# Mutating a minibinder against glycine cleavage system H protein

The starting design was a 64-residue minibinder, two helices joined by a loop, and it could not be placed with confidence on its target, the glycine cleavage system H protein from Actinomycetota.

Target sequence: MNIPEDLMYSADHQWIRVEEDGVIRIGVTDYAQDALGEVVFVDLPEIDLEIEKGNMLGEVESSKSVSEISAPMSGKIIEINDDLEVYPMKINEDPYGEGWICLMRTDGSNPIDVLLDADSYRLILEG

Starting binder: SRREELLAKRERYLRKFAERKEKVKALVENAKGKEDLRDILELFKRMKDIYNRAMEELLEEIRQ

Backbone model:
Amino acid sequence: MNIPEDLMYSADHQWIRVEEDGVIRIGVTDYAQDALGEVVFVDLPEIDLEIEKGNMLGEVESSKSVSEISAPMSGKIIEINDDLEVYPMKINEDPYGEGWICLMRTDGSNPIDVLLDADSYRLILEG
Amino acid sequence: SRREELLAKRERYLRKFAERKEKVKALVENAKGKEDLRDILELFKRMKDIYNRAMEELLEEIRQ
Repeated sequence: MNIPEDLMYSADHQWIRVEEDGVIRIGVTDYAQDALGEVVFVDLPEIDLEIEKGNMLGEVESSKSVSEISAPMSGKIIEINDDLEVYPMKINEDPYGEGWICLMRTDGSNPIDVLLDADSYRLILEG
Repeated sequence: SRREELLAKRERYLRKFAERKEKVKALVENAKGKEDLRDILELFKRMKDIYNRAMEELLEEIRQ
């Protein structure tokens, strides 16, 4: 199970890359894509959506299940990965790269204070 | 009911796939050469295969 050391994570199986100017990039982890199985649809948020931590920003649907994508932090959606509407399999094939879901400009919280590092996330997977 | 949920899922798949096909048509119309077109069509074939497998599984569940 691939868990890059340079990312941060949520307990809901999302990865977060901290970028510049208060921006985070969000996707689902390798564990999440494996648990979902073959992804058939992705419902992405609208750009400029303002959302609070914990509320649903989108959905990933596989033949087996539907998984909500919860906002890992509060903020505003500033970009989405439109490729996933046509090529949802990129979530399975490259979850940490081409499978990214959206960019969010956060609203004040420091990611380090609310997110997990790779070691902490790995402990959640081990149970 | 379980059957109502499965039929709703089928309708959702049909709608979403139709929308996806329209996006692919736009990509084909705006393709920037033969290699670009080949890449778009190859990815579309993969998308159709995934959709067909998902639909076949769904129809099998509906028949149960």

All structures and mutational effects here were inferred from computer predictions, and none was measured. Each mutant was built from the best binder so far, the working design, and compared with it.

## The face opposite target F41 and V86

The first mutant was Y13M+K32E, in helix 1 and the loop respectively. Without a reliable pose, neither old residue had assignable contacts. The prediction was a far more potent binder. M13 lay against target F41, while E32 made no lasting contact. A flexible methionine fitting against that ring is the more direct explanation, although the charge reversal may have contributed. Both mutations were kept.

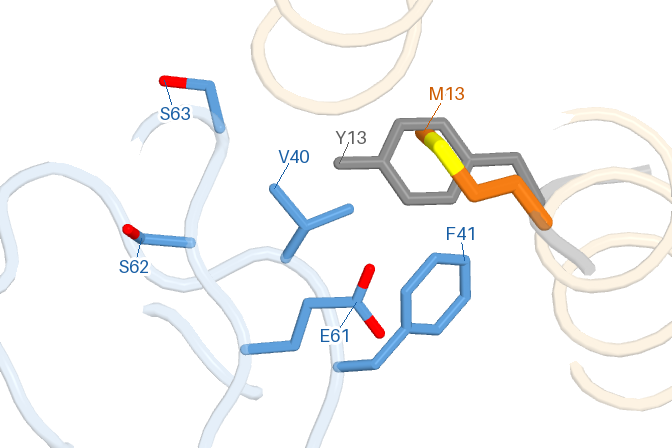
Y13M near target V40, F41 and E61, with the old side chain gray, the new one orange and target residues blue. Dashes in these pictures mark polar contacts in a single prediction; the description keeps to bonds found in a majority of the models.

Next came R20M+M47S. R20, in helix 1, had touched target F41, V86 and P88 and hydrogen bonded to the backbone of V40 and E85. M47, in helix 2, had rested on target P88 and M89. Predicted binding improved, and this became the working design. M20 kept the three nonpolar contacts, and S47 hydrogen bonded to the backbone of target V86. Binder F17, R46 and I50 gained contacts with target F41, M89 and V40 respectively, suggesting that the smaller pair let both helices settle in.

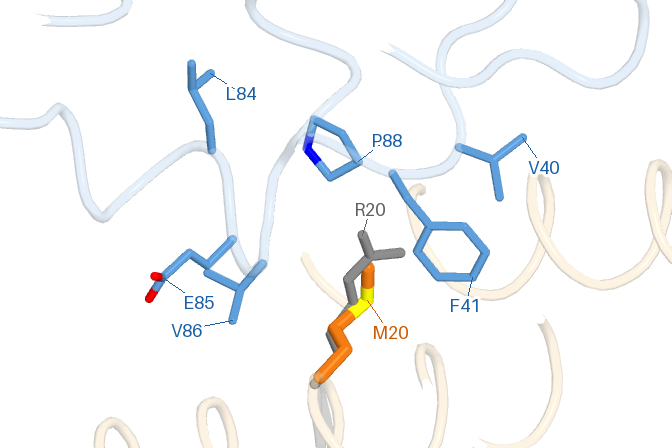
R20M beside target V40, F41, E85, V86 and P88.

M20W+V24Y put aromatic rings in helix 1, where M20 had covered target F41, V86 and P88 and V24 had touched V86. The computed call was far worse, and the mutant was dropped. No reliable pose remained to inspect, but two large rings plausibly crowded this patch.

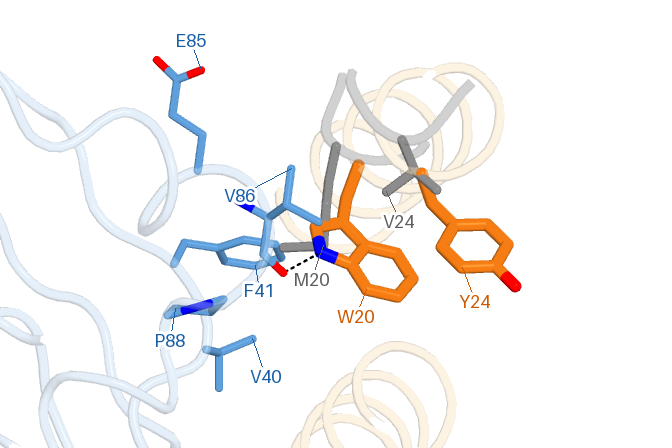
M20W+V24Y with target F41, V86 and P88.

## Around target E38, M89 and E93

R46S+R53Y replaced two arginines in helix 2. R46 had leaned on target M89 and formed a salt bridge with E93, while R53 had paired with target E38. Modelled potency fell far below the working design's, so both arginines stayed. S46 only grazed M89, and Y53 found no steady partner. Losing two salt bridges to an acidic surface was the likely cause, though their shares could not be separated.

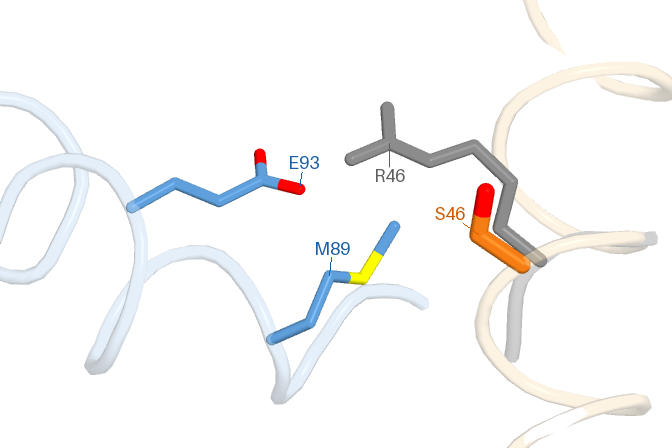
R46S opposite target M89 and E93.

M20I+L43N changed the methionine over target F41, V86 and P88, along with a helix 2 leucine that had rested on target Y87. Predicted binding was about unchanged, and the working design was retained. I20 held F41 and V86 but not P88, while N43 touched target Y87 and M89. Another medium-sized hydrophobe seemed tolerable at position 20, unless the two mutations offset each other.

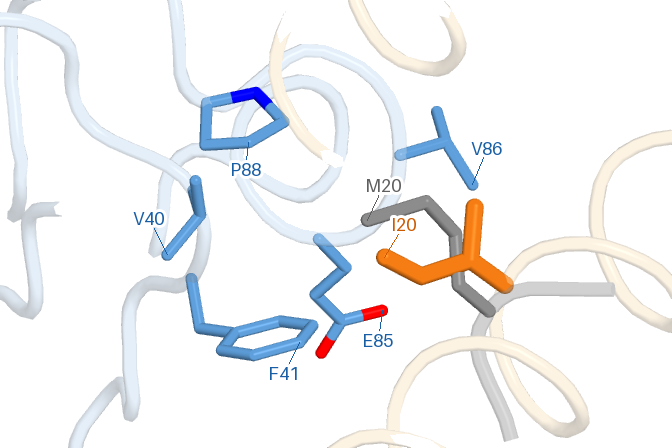
M20I near target F41, V86 and P88.

## Across target V40, F41 and V86

In M13W+S47W, tryptophans replaced the methionine on target F41 and the serine bonded to the backbone of target V86. The modelled result was worse, and neither was kept. Both rings found partners: W13 touched target F41 and hydrogen bonded to E61, and W47 spread over target V40, F41, P88 and M89. However, binder F17 and M20 came off F41, so the added bulk may have displaced more useful packing.

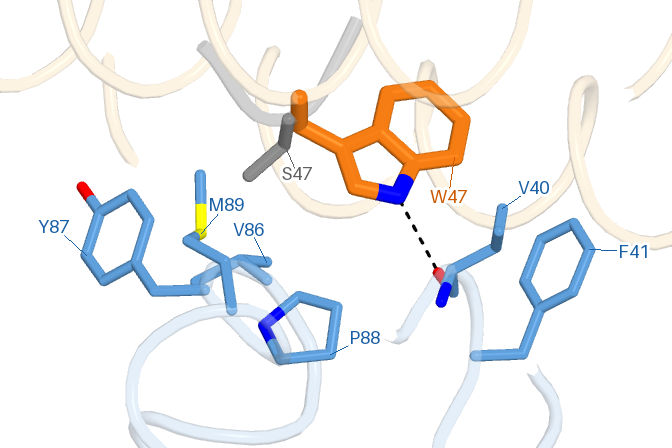
S47W among target V40, F41, V86, P88 and M89.

M20W+L27Y enlarged two helix 1 residues. M20 had spanned target F41, V86 and P88, whereas L27 had only brushed V86 and Y87. The pair was predicted to make the binder far less potent and was discarded. Y27 settled on V86 and Y87, but W20 traded the methionine's packing for a backbone hydrogen bond to V86. Binder K16 also lost its salt bridge to target E61, and F17 left F41. Both mutants containing W20 fared badly, which suggested a size limit, although neither isolated it.

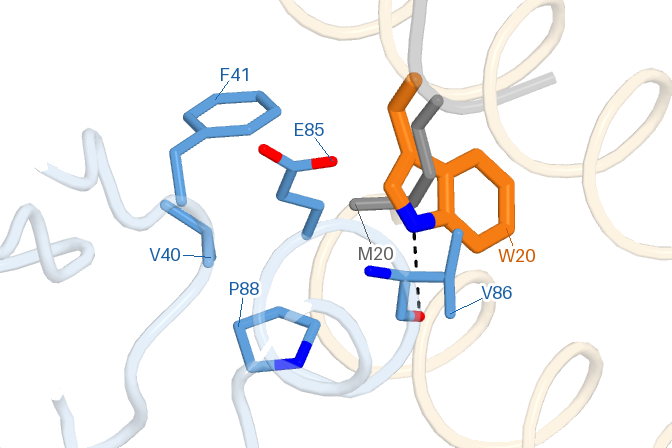
M20W facing target F41, E85, V86 and P88.

K16R+I40W changed one residue on each helix. K16 had lain along target F41 and formed salt bridges with D43 and E61, while binder I40 had scarcely reached target Y87. Computed binding weakened greatly, and the mutant was set aside. R16 kept all the lysine's partners and W40 made fuller contact with Y87, so the contacts did not explain the loss.

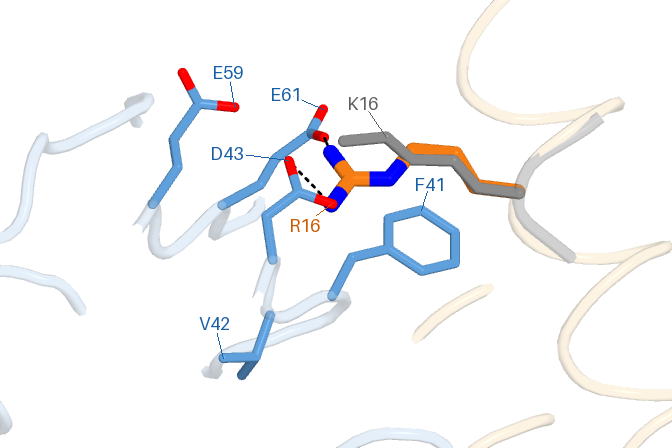
K16R alongside target F41, D43 and E61.

F17L+Y51M removed two aromatic rings: F17 in helix 1 had met target F41, and Y51 in helix 2 had met target V40 and F41. The predicted call was far worse, so the rings stayed. M51 kept both contacts, but L17 had no steady one. Binder M20 lost target F41 and P88, and K16 lost its bridge to target E61. One or both rings probably helped organize the cluster around F41.

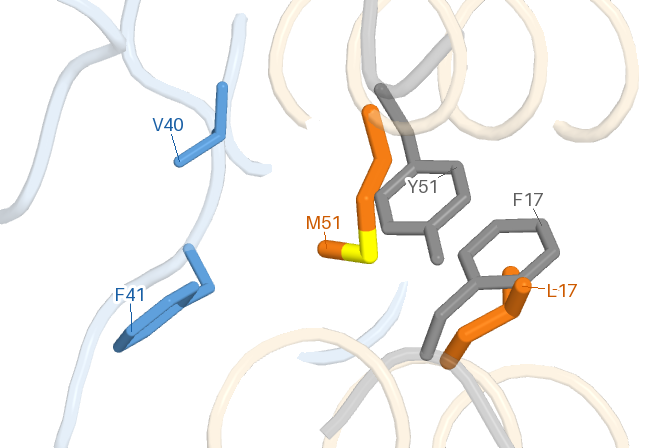
F17L+Y51M next to target V40 and F41.

V24A+L59E trimmed the valine that had touched target V86 and put a charge on helix 2, where L59 had made no lasting target contact. The binder was predicted to be more potent, and both mutations entered the working design. A24 only skimmed V86, and binder E59 remained out of contact. No new interaction accounted for the gain. Alanine may have eased crowding, or glutamate may have suited a position outside the interface.

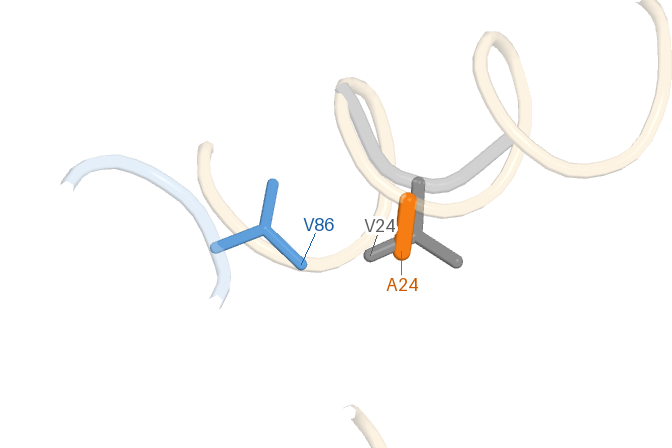
V24A opposite target V86.

## Target D43, E61 and E85 and their neighbours

K16Q+K23Y removed two positive charges from helix 1. K16 had touched target F41 and paired with D43 and E61, and K23 had formed a salt bridge with target E85. Predicted binding was much weaker, and both lysines were retained. The mutant could not be placed reliably, perhaps because it had given up the charges behind those bridges.

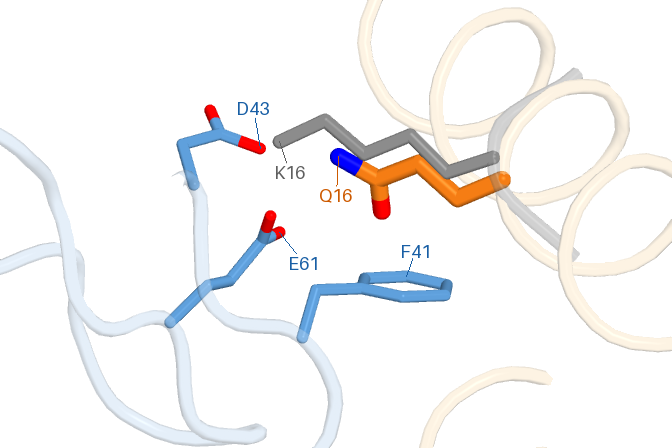
K16Q laid onto the earlier design's pose, with target F41, D43 and E61.

A24L+A54M enlarged two alanines. A24 had been at the edge of target V86, and A54, in helix 2, had sat against target S63. The computed verdict was far worse, and the alanines stayed. L24 pressed on V86, and M54 reached target V40, S62 and S63, so more contact did not mean a better fit. Larger side chains may have propped the helices away, consistent with the earlier mutants containing Y24 and A24.

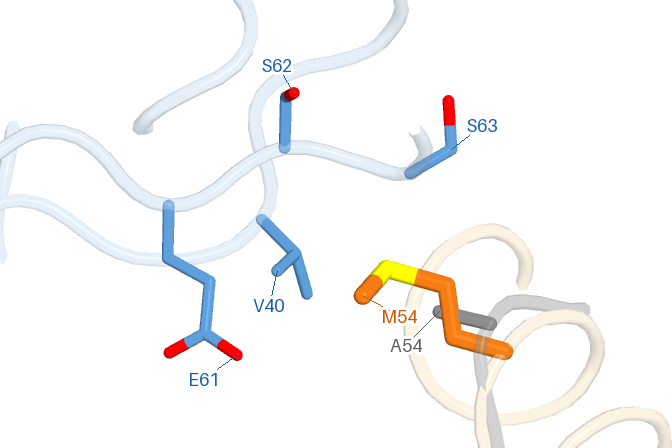
A54M near target V40, S62 and S63.

M13V+K16R altered two residues that had lain on target F41, with K16 also bridging to target D43 and E61. Expected potency dropped sharply, and the mutant was rejected. It had no dependable pose. Valine is shorter than methionine and less comfortable in a helix, but this was also another poor result involving R16, so either mutation could have been responsible.

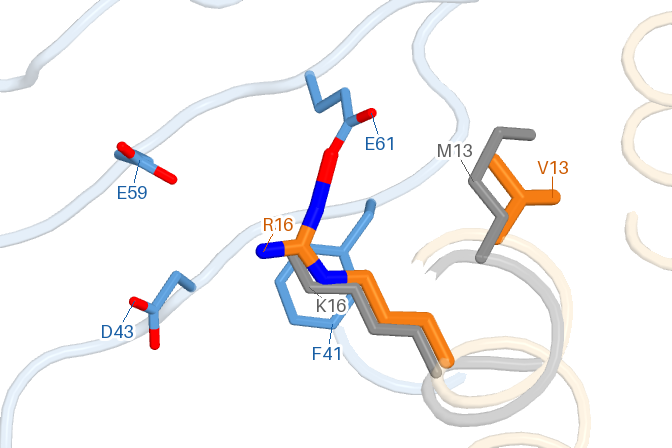
M13V+K16R with target F41, D43 and E61.

M20N+K23R put a polar residue where methionine had covered target F41, V86 and P88, and swapped the lysine paired with target E85. Modelled binding weakened greatly, leaving the working design as it was. R23 kept the salt bridge, while N20 hydrogen bonded to the backbone of E85 and lost the nonpolar contacts. Uncovering that hydrophobic patch was the likelier problem.

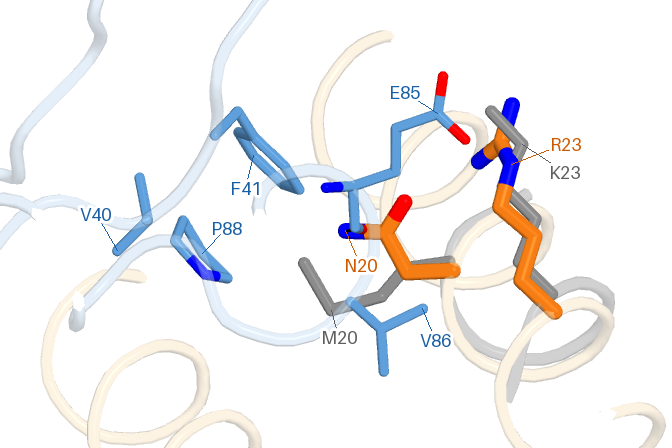
M20N+K23R beside target F41, E85, V86 and P88.

K23R+F44M paired the same swap opposite target E85 with a change in helix 2, where F44 had just grazed target V86 and Y87. The predicted call was worse, and neither was adopted. R23 still paired with E85, and M44 made the same faint contacts as the phenylalanine. The contacts offered no clear reason for the decline.

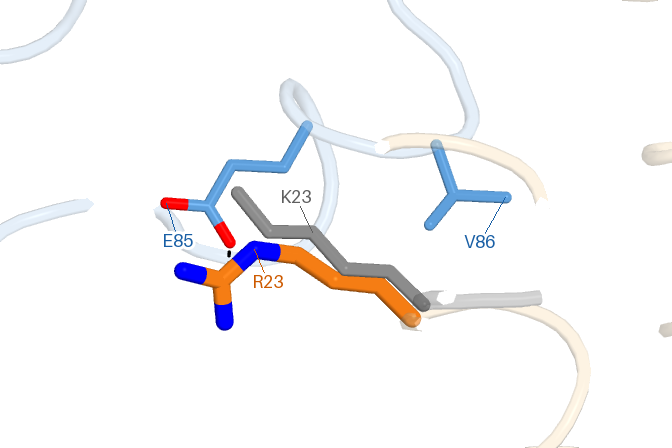
K23R next to target E85 and V86.

## Outer helix positions and the surface around target V40 and F41

R2Y+E56A changed residues near the start of helix 1 and late in helix 2, neither of which had steadily touched the target. The binder was predicted to be about equally potent, and the pair was not carried forward. Both new residues also stayed out of contact, which probably explained the indifference.

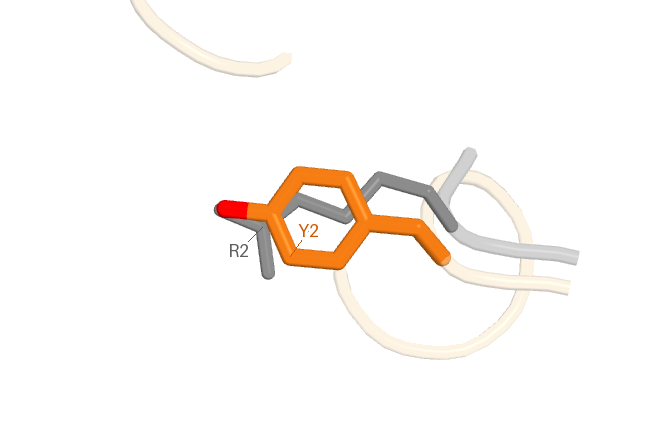
R2Y, with no target residue close enough to be drawn.

K16F+L27I replaced the lysine that had engaged target F41, D43 and E61, and a leucine that by now rested on target V86. Computed binding was far weaker, and the mutant was dropped. F16 touched F41 and D43 but could form no salt bridges, and I27 made only glancing contacts. Binder F17, M20 and Y51 all lost target F41, so the extra ring may have disrupted that cluster as well as removing a charge.

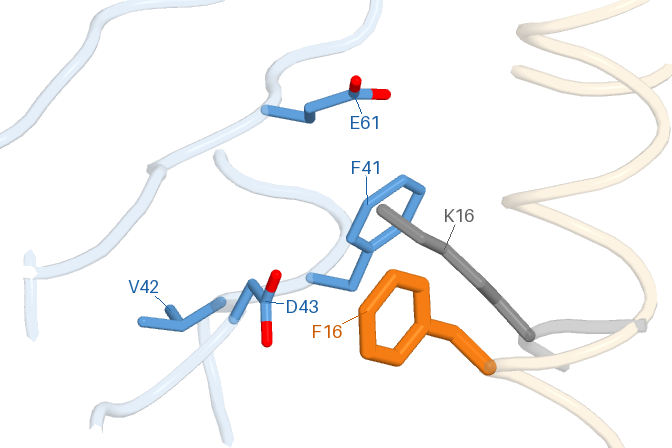
K16F facing target F41, D43 and E61.

I50Y+A54M added bulk to helix 2, where I50 had touched target E38 and V40 and A54 had touched target S63. The modelled call was worse, and both were left out. Y50 lay against target E38, M89 and N92, and M54 reached V40 as well as S63, while binder Y51 lost V40. The larger residues may have upset the packing around that valine.

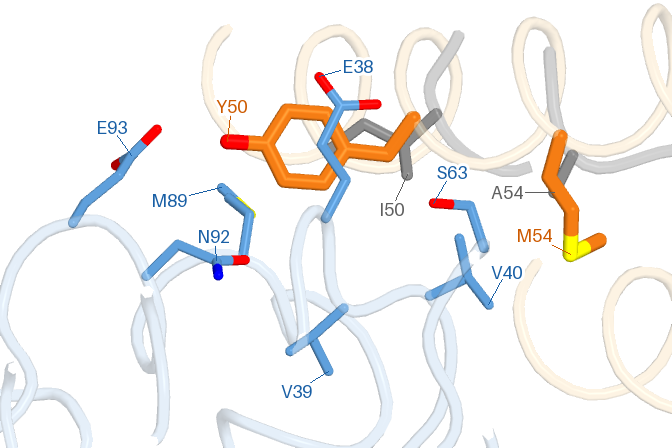
I50Y+A54M among target E38, V40, S63, M89 and N92.

F17Y+E57L added a hydroxyl to the ring on target F41 and replaced a helix 2 glutamate that had hardly reached target S63. The binder was predicted to be far less potent, and the mutant was discarded. No trustworthy pose remained. A hydroxyl might fit poorly in the nonpolar cluster, but a contribution from E57L could not be excluded.

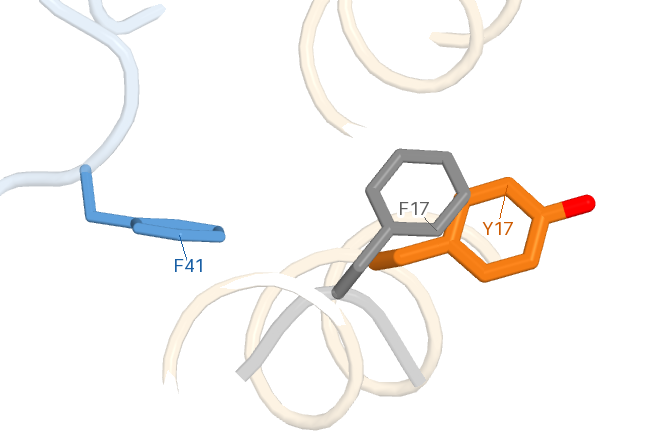
F17Y laid onto the earlier design's pose, with target F41.

## The whole interface

The best design carried Y13M+R20M+V24A+K32E+M47S+L59E. It had a confidently modelled interface and was predicted to bind far better than the starting design.

Final binder: SRREELLAKRERMLRKFAEMKEKAKALVENAEGKEDLRDILELFKRSKDIYNRAMEELEEEIRQ

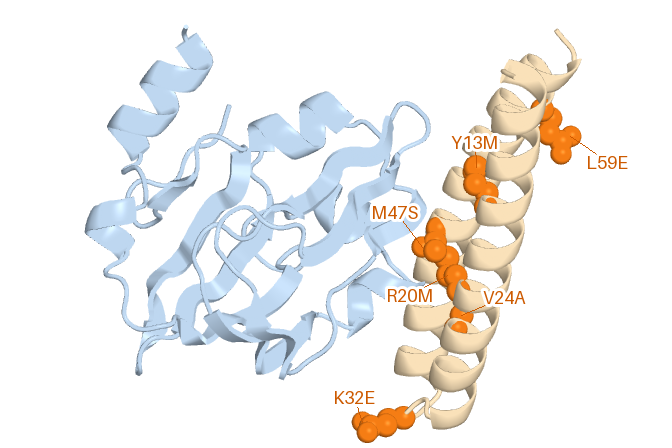
The final complex, with the target pale blue, the binder pale orange and side chains that differ from the start as orange spheres.

The predictions favored a nonpolar cluster around target F41, supplied by binder M13, F17, M20 and Y51. Position 20 also covered target V86 and P88 and seemed to need a medium-sized hydrophobe. Binder L27, L43 and I50 extended the packing to target V86, Y87 and V40 respectively. Small residues were favored at binder positions 24, 47 and 54, with S47 hydrogen bonding to the target backbone.

Around that core, the predictions favored positive charges facing the target's acids: binder R12 with target E61, K16 with D43 and E61, K23 with E85, R46 with E93, and R53 with E38. Every mutant that replaced K16 or K23 lost ground, even with arginine.

Because mutations came in pairs, these individual preferences remain inferences. On that footing, the predictions argued against removing those charges, replacing the rings at 17 and 51, putting a polar or very large residue at 20, or adding bulk at 24, 47 and 54, even where it created new contacts.